The surface that this nanobody covers on avian acyl carrier protein is formed by helices and the loops beside them. A small hydrophobic patch of leucine, valine and methionine lies among many aspartates and glutamates.

The target's sequence is: GTARITARITARYSPDHSPVPPGPARITAQYSPVQPGSQPSTLPPLTLADIKERVLYVLKLYDKIDPEKLTAESHFMKDLGLDSLDQVEIIMAMEDEFGFEIPDGDAEKLMCPQEIVDYIADKKDIYE

The starting nanobody is: DVQLQESGGGSVQAGGSLTLSCTASGLTSTNIIMGWYRQAPGKERELIATILSGGTTLYKDSVQGRFIITRDNTGDNTKSTVTLQMNRLKPEDTAVYYCNTYIRGSGVSTWGQGTRVTVSS

Predicted structure:
Amino acid sequence: GTARITARITARYSPDHSPVPPGPARITAQYSPVQPGSQPSTLPPLTLADIKERVLYVLKLYDKIDPEKLTAESHFMKDLGLDSLDQVEIIMAMEDEFGFEIPDGDAEKLMCPQEIVDYIADKKDIYE
Amino acid sequence: DVQLQESGGGSVQAGGSLTLSCTASGLTSTNIIMGWYRQAPGKERELIATILSGGTTLYKDSVQGRFIITRDNTGDNTKSTVTLQMNRLKPEDTAVYYCNTYIRGSGVSTWGQGTRVTVSS
């Protein structure tokens, strides 16, 4: 069942002429996926700091974000130069990272990393 | 597994029109985002048009007003088709165009094989 979660890190080849889809205009993440069946009761509680670290990590991998300009408060459009389509791709990457849907009406309001952190924390009932 | 079938590419003179089509099959959910990306020679792949699970469409500024994405979900919940009507094509639109399907909740993303579009001046 949870092998899907462990495989959600996308495999990569050279973006030129590769048999997998080329081009990582989407955020592509390399991370250790949750190991199903082995960790659910023994994992440390997810914290606000953990969520923030993961959100910023995912964003640092986004091709169009200059990591030197990225802070939790950097506005996607005003500070990072992104557009509404980039914001959609970021939301898709966050859904994939955290394993739940962010409905369109909520997603359209998330314009900086801290807002994403706060939203995820609220939905997962995390206040620390 | 989700399978994508793309069609509609080719060569056209500047000012012309083309329609790209992408049919996703094997869908496990109707809660999906579908979109078109393109990759011009020597450039990064970019998302240019998307239709969100609720039906809202969004476009890159460079194609706004010229390209139209539409989606037709059949009564068969395992299939969905999107089209990209490309009008008033410019040589700058020359690229390989990729369909993408993303299943909300599960995070499954599937890419098409790519469809070449060439616009001659």

Structures and outcomes here are computed rather than measured, with each substitution's effect inferred from a model's assessment of the predicted interface. Residues are numbered sequentially along each chain, not by an antibody scheme. Each variant is made from, and compared with, the best design so far, called the template.

The first substitution is G54→N in CDR2, and predicted affinity is higher. The glycine only grazes the target's D104, whereas the asparagine rests against it and forms a backbone hydrogen bond. The pose shifts, and the binder's K60 leaves the target's L85. The closer fit to D104 probably outweighs that loss, and this variant becomes the template.

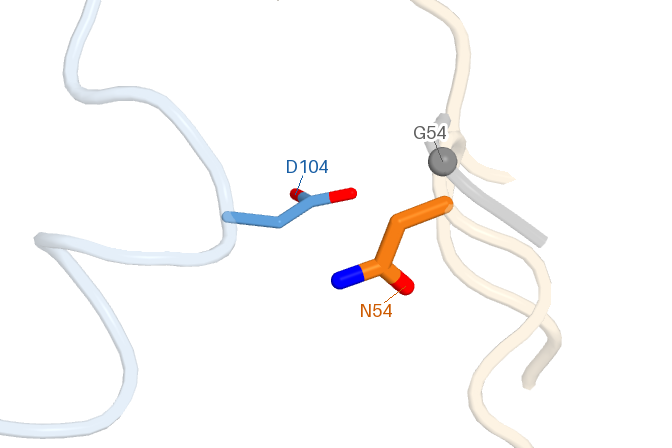
G54→N is shown beside the target's D104, with the old residue gray, the new one orange and the target blue. These views use one predicted model apiece and draw its polar contacts as dashes; the text goes by what most predictions agree on, which may be fewer bonds.

L58→D, also in CDR2, makes the nanobody much less likely to bind, by the model. The leucine lies against the target's S84, while the aspartate variant cannot be placed reliably. A carboxylate plausibly fares badly at the edge of a hydrophobic patch surrounded by acids.

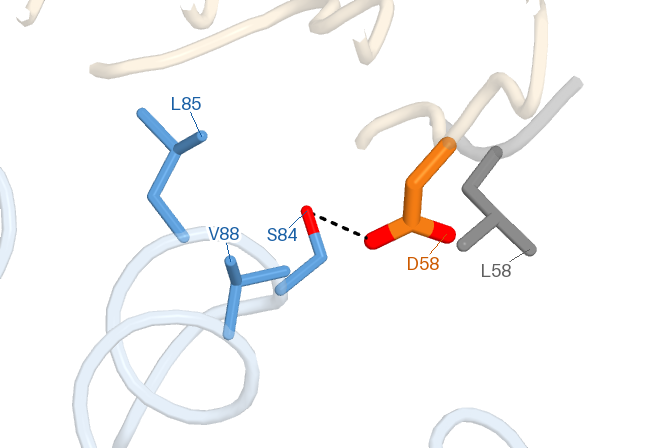
L58→D appears with the target's S84, L85 and V88.

With N31→H in CDR1, predicted affinity is much higher. Both residues hydrogen-bond to the target's E101, but histidine also packs against it, suggesting that the ring adds useful surface while preserving the polar bond. The pose adjusts, and the binder's L52 loses the target's V88. H31 is carried forward with N54.

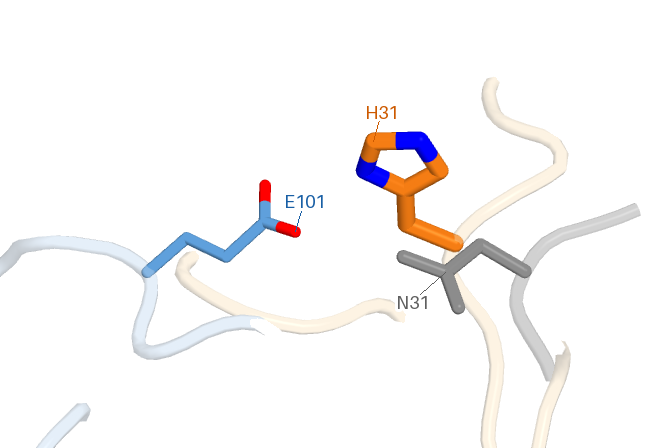
N31→H is drawn beside the target's E101.

Together, S53→T in CDR2 and G107→R in CDR3 are predicted to destabilize the complex greatly. Threonine keeps serine's backbone hydrogen bond to the target's D104 but loses the side-chain one. Where glycine skims the target's D96, arginine meets E95 and G99 and makes a backbone hydrogen bond to R12, bringing two positive charges close. The binder's I33 also loses the target's M92. Repulsion may contribute, but this pair alone cannot assign blame.

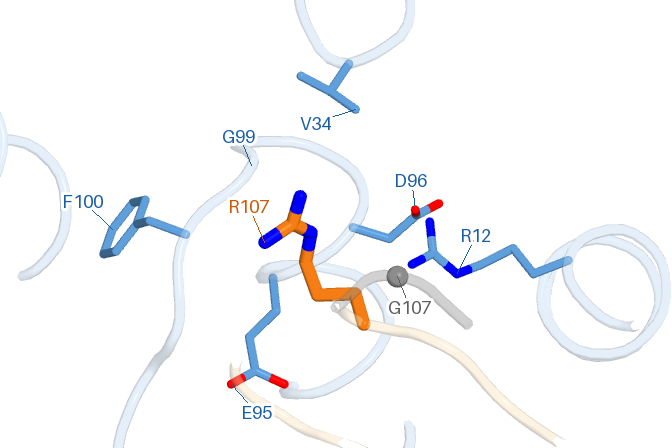
G107→R is shown among target residues including R12, E95, D96 and G99.

The CDR1 pair H31→Y and I33→E gives far lower predicted affinity. In the template, H31 bonds to the target's E101 and I33 covers its M92; the variant has no dependable pose. Either a bulkier ring or a charge against methionine could be responsible.

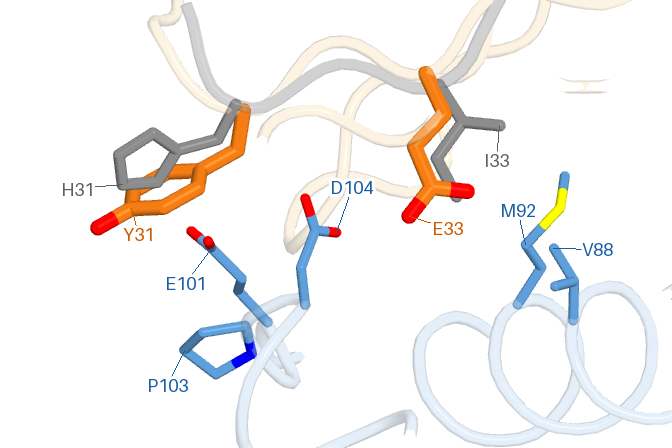
H31→Y and I33→E appear with target residues including M92 and E101.

Combining L58→I in CDR2 with Y102→L in CDR3 leaves binding far less likely, by the model. The template's L58 touches the target's S84 and L85, while its Y102 lies on M92 and E95 and hydrogen-bonds to the latter. Leucine cannot supply that bond, but with two substitutions and no trustworthy structure, the cause stays open.

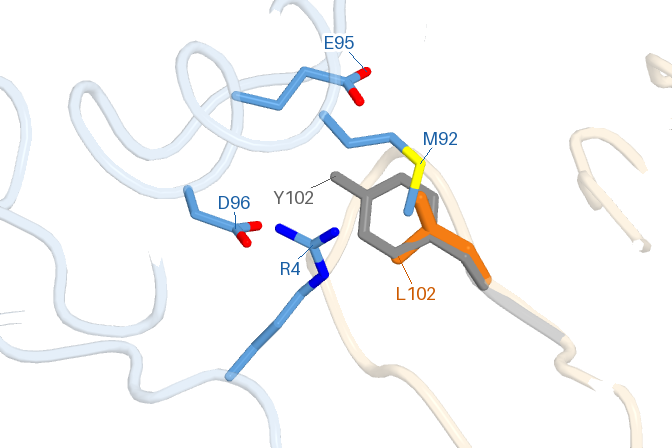
Y102→L is drawn with the target's R4, M92, E95 and D96.

G105→R in CDR3 is predicted to be strongly destabilizing. Glycine sits just within reach of the target's E95, F100 and E101; arginine merely brushes E101 and forms no salt bridge. As the pose shifts, the binder's T50, L58 and R104 lose packing against the target's L85, S84 and E95, respectively. The long side chain seems to disturb the fit without finding a partner.

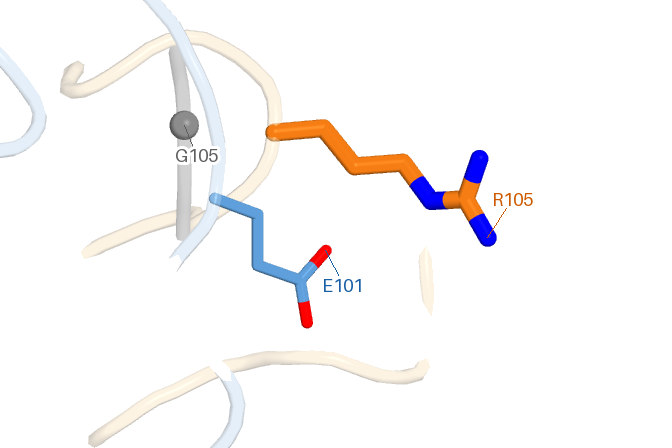
G105→R is shown near the target's E101.

S53→T on its own leaves predicted affinity essentially unchanged. Again only the backbone hydrogen bond to the target's D104 survives. In a shifted pose, the binder's L52 regains the target's V88 while L58 loses L85, perhaps an even trade. The template stays, and the earlier loss with S53→T and G107→R now points to the arginine, alone or in combination.

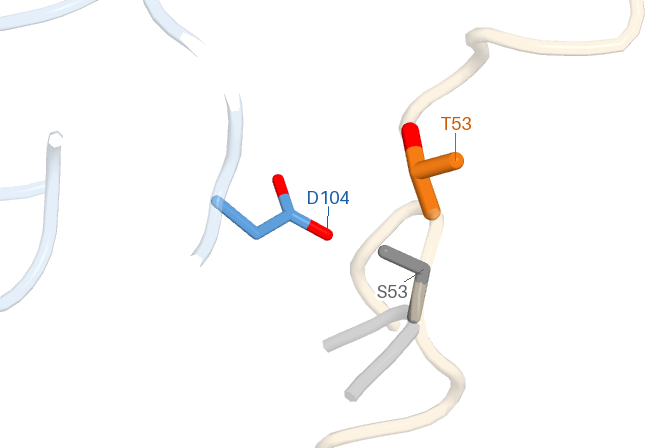
S53→T appears beside the target's D104.

After N54→R in CDR2, predicted affinity is much lower. Arginine retains the backbone hydrogen bond to the target's D104, but gives up asparagine's packing and gains no salt bridge. Apparently a compact side chain suits this spot better than a long one, even one of complementary charge.

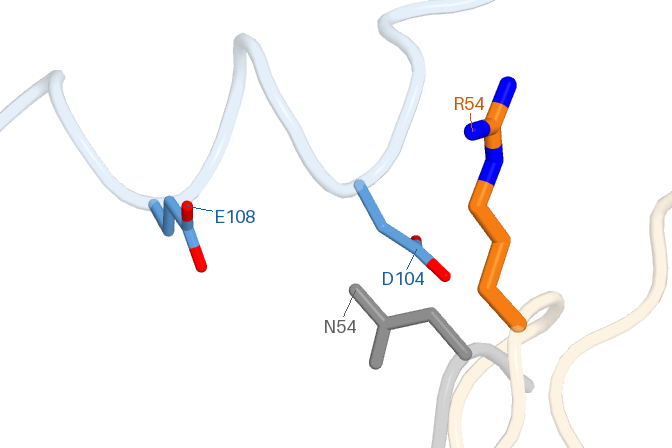
N54→R is drawn with the target's D104 and E108.

R104→E reverses a charge in CDR3, and the model finds this variant far less likely to bind. The binder's arginine forms salt bridges with the target's E95 and D104, lies along E95 and E101, and hydrogen-bonds to the backbone of I102. Glutamate would presumably be repelled by these acids, and no credible pose emerges.

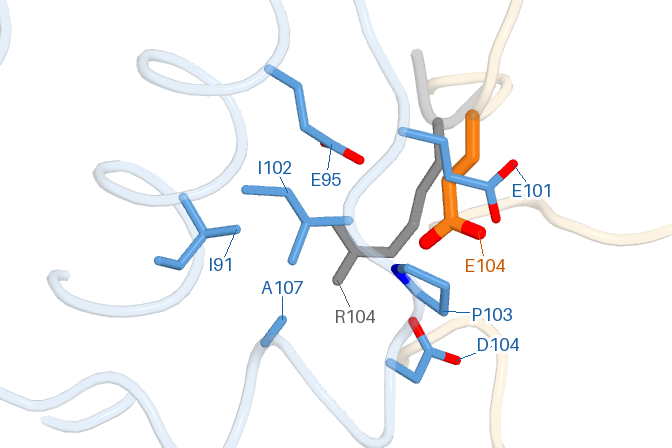
R104→E is shown among target residues including E95, E101, I102 and D104.

T50→Y in CDR2 with Y102→V in CDR3 sharply lowers predicted affinity. The new tyrosine keeps threonine's contact with the target's L85, reaches V88 and hydrogen-bonds to E89. Valine still touches the target's M92 but loses E95, against which the binder's R104 also stops packing as the pose shifts. Losses around E95 may outweigh the gains, though neither substitution is isolated.

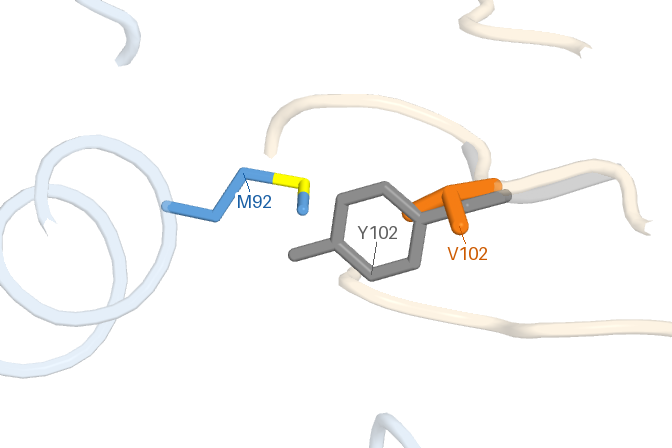
Y102→V appears beside the target's M92.

In CDR2, N54→G and L58→I are together predicted to destabilize the complex severely. The nanobody adopts a different pose: residue 54 moves its backbone hydrogen bond from the target's D104 to E108, and residue 58 touches M77 and S84 instead of S84 and L85. Undoing the earlier gain at 54 probably contributes, while isoleucine's share is unknown.

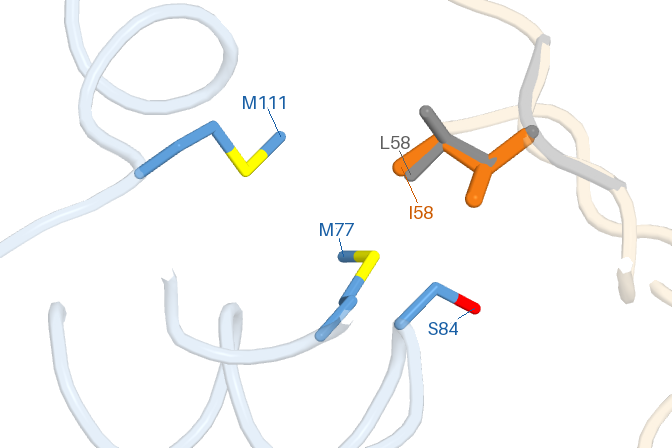
L58→I is drawn with the target's M77, S84 and M111.

The S53→K variant is much less likely to bind, by the model. Serine holds the target's D104 through both backbone and side chain, whereas lysine yields no reliable placement. Since threonine is tolerated, lysine's length or charge is a likelier problem than the missing side-chain bond.

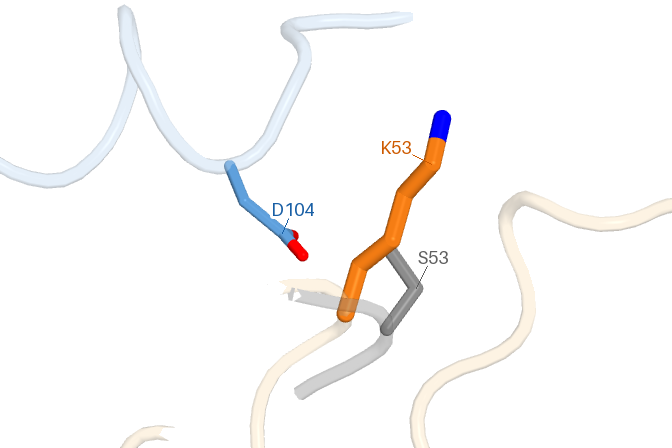
S53→K is shown with the target's D104.

With Y102→G in CDR3, predicted affinity is far lower. Tyrosine covers the target's M92 and E95 and hydrogen-bonds to E95, while the glycine variant cannot be positioned with confidence. This lone substitution suggests that the ring, its hydroxyl or both help anchor the interface, although glycine may also loosen the loop.

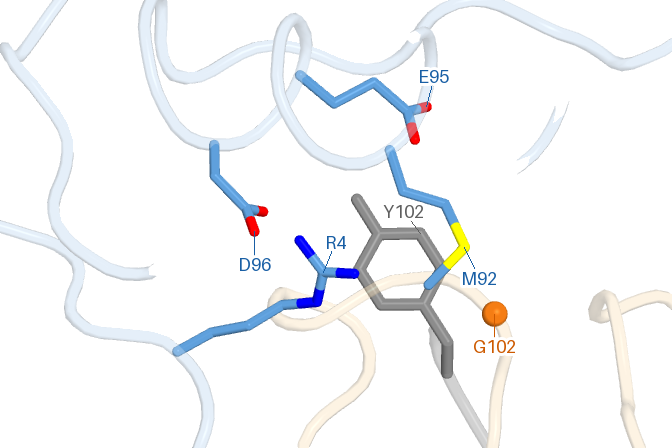
Y102→G is drawn with the target's R4, M92, E95 and D96.

Pairing M34→E in CDR1 with S53→T is predicted to stabilize the complex. Neither methionine nor glutamate at 34 makes lasting contact with the target. T53 keeps the backbone bond to the target's D104, and the shifted pose again brings the binder's L52 onto V88 and takes L58 off L85. Because S53→T alone is neutral, M34→E appears to matter, by itself or with threonine, but the contacts do not explain how. Both substitutions enter the template.

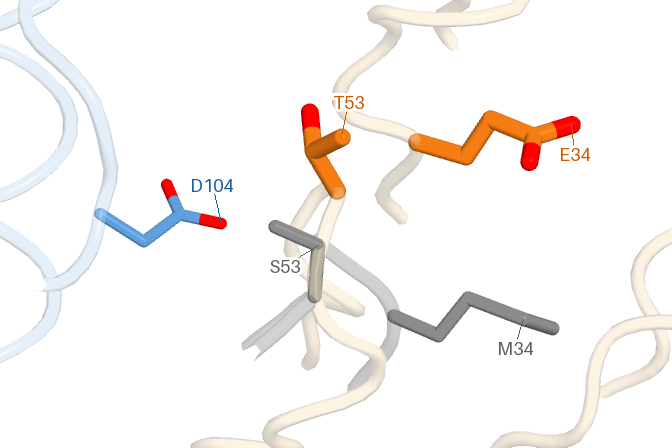
M34→E and S53→T appear with the target's D104.

With N54→Y in CDR2 and R104→E in CDR3, predicted affinity falls steeply. Both original residues engage the target's D104. In the variant's different pose, tyrosine lies against the target's L43, P44 and D50, hydrogen-bonding to D50, and glutamate has no consistent partner. The charge reversal, already damaging alone, could suffice to explain this.

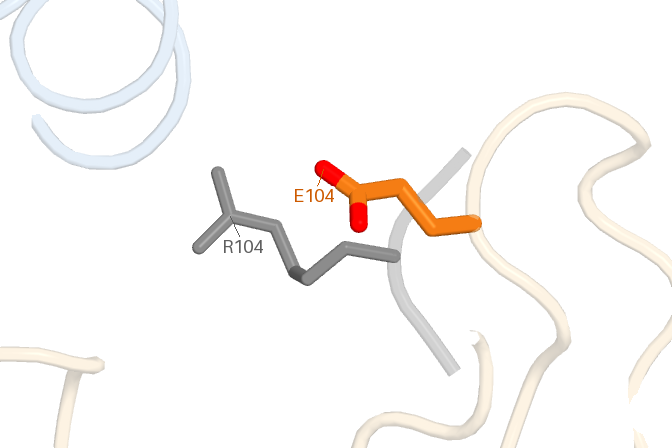
R104→E is shown with no target residue near enough to draw.

H31→Y in CDR1 and L52→R in CDR2 make binding much less likely, by the model. In the template, histidine engages the target's E101 and leucine spans V88 and D104; the variant's placement is uncertain. Arginine may be a poor partner for valine, but H31→Y could also be responsible.

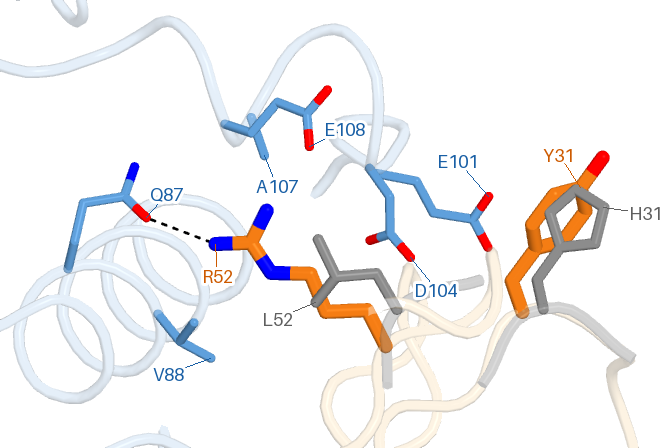
H31→Y and L52→R are drawn with target residues including V88, E101 and D104.

G107→A in CDR3 makes little difference to predicted affinity. The pose shifts, and the added methyl group rests on the target's D96, which glycine only skims. So small a contact seems to add little, and the template is retained.

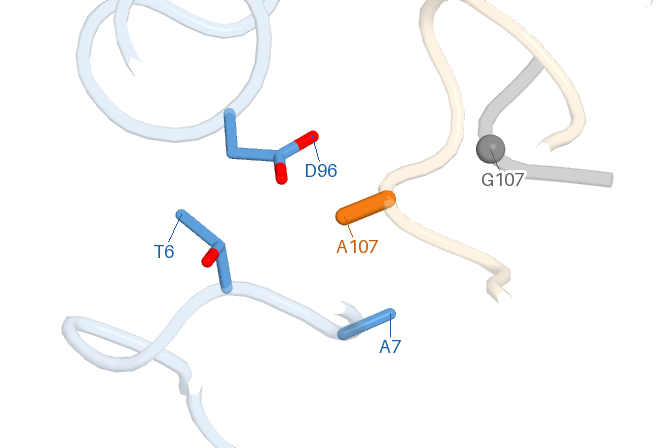
G107→A appears with the target's T6, A7 and D96.

The best design overall carries N31→H, M34→E, S53→T and G54→N. Its interface is confidently modelled, and its predicted affinity is far higher than that of the starting nanobody.

Its sequence is: DVQLQESGGGSVQAGGSLTLSCTASGLTSTHIIEGWYRQAPGKERELIATILTNGTTLYKDSVQGRFIITRDNTGDNTKSTVTLQMNRLKPEDTAVYYCNTYIRGSGVSTWGQGTRVTVSS

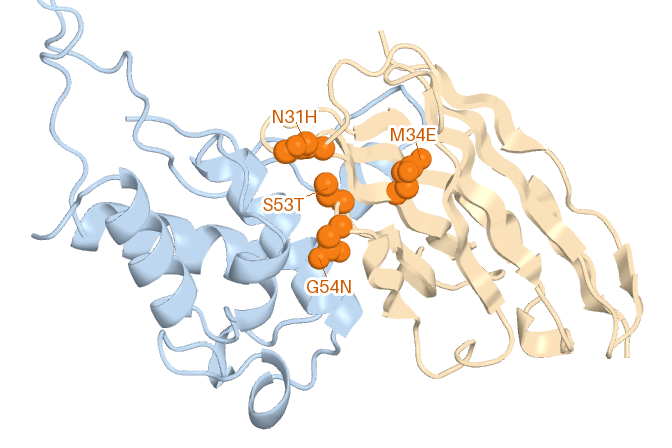
The whole final complex shows the target in pale blue, the binder in pale orange and the substituted side chains as orange spheres.

The predictions favor a binder that covers the target's L85, V88 and M92 with hydrophobic side chains, here L47, L52 and I33, and offers hydrogen bonds and salt bridges to the surrounding acids. In CDR3, they favor arginine at 104 between the target's E95 and D104, and tyrosine at 102, with a ring for M92 and a hydroxyl for E95 and D96. Histidine at 31 suits the target's E101, while serine or threonine at 53 and asparagine at 54 suit its D104. The framework's Y37 and K60 pair with the target's E89 and D83, and glutamate at 34 is favored alongside T53 without a direct contact.

The predictions argue against acids at binder positions 58 and 104, against shrinking Y102, and against long basic side chains at 53, 54, 105 and probably 107. Even on this acidic surface, positive charge appears useful only where it fits and reaches a partner.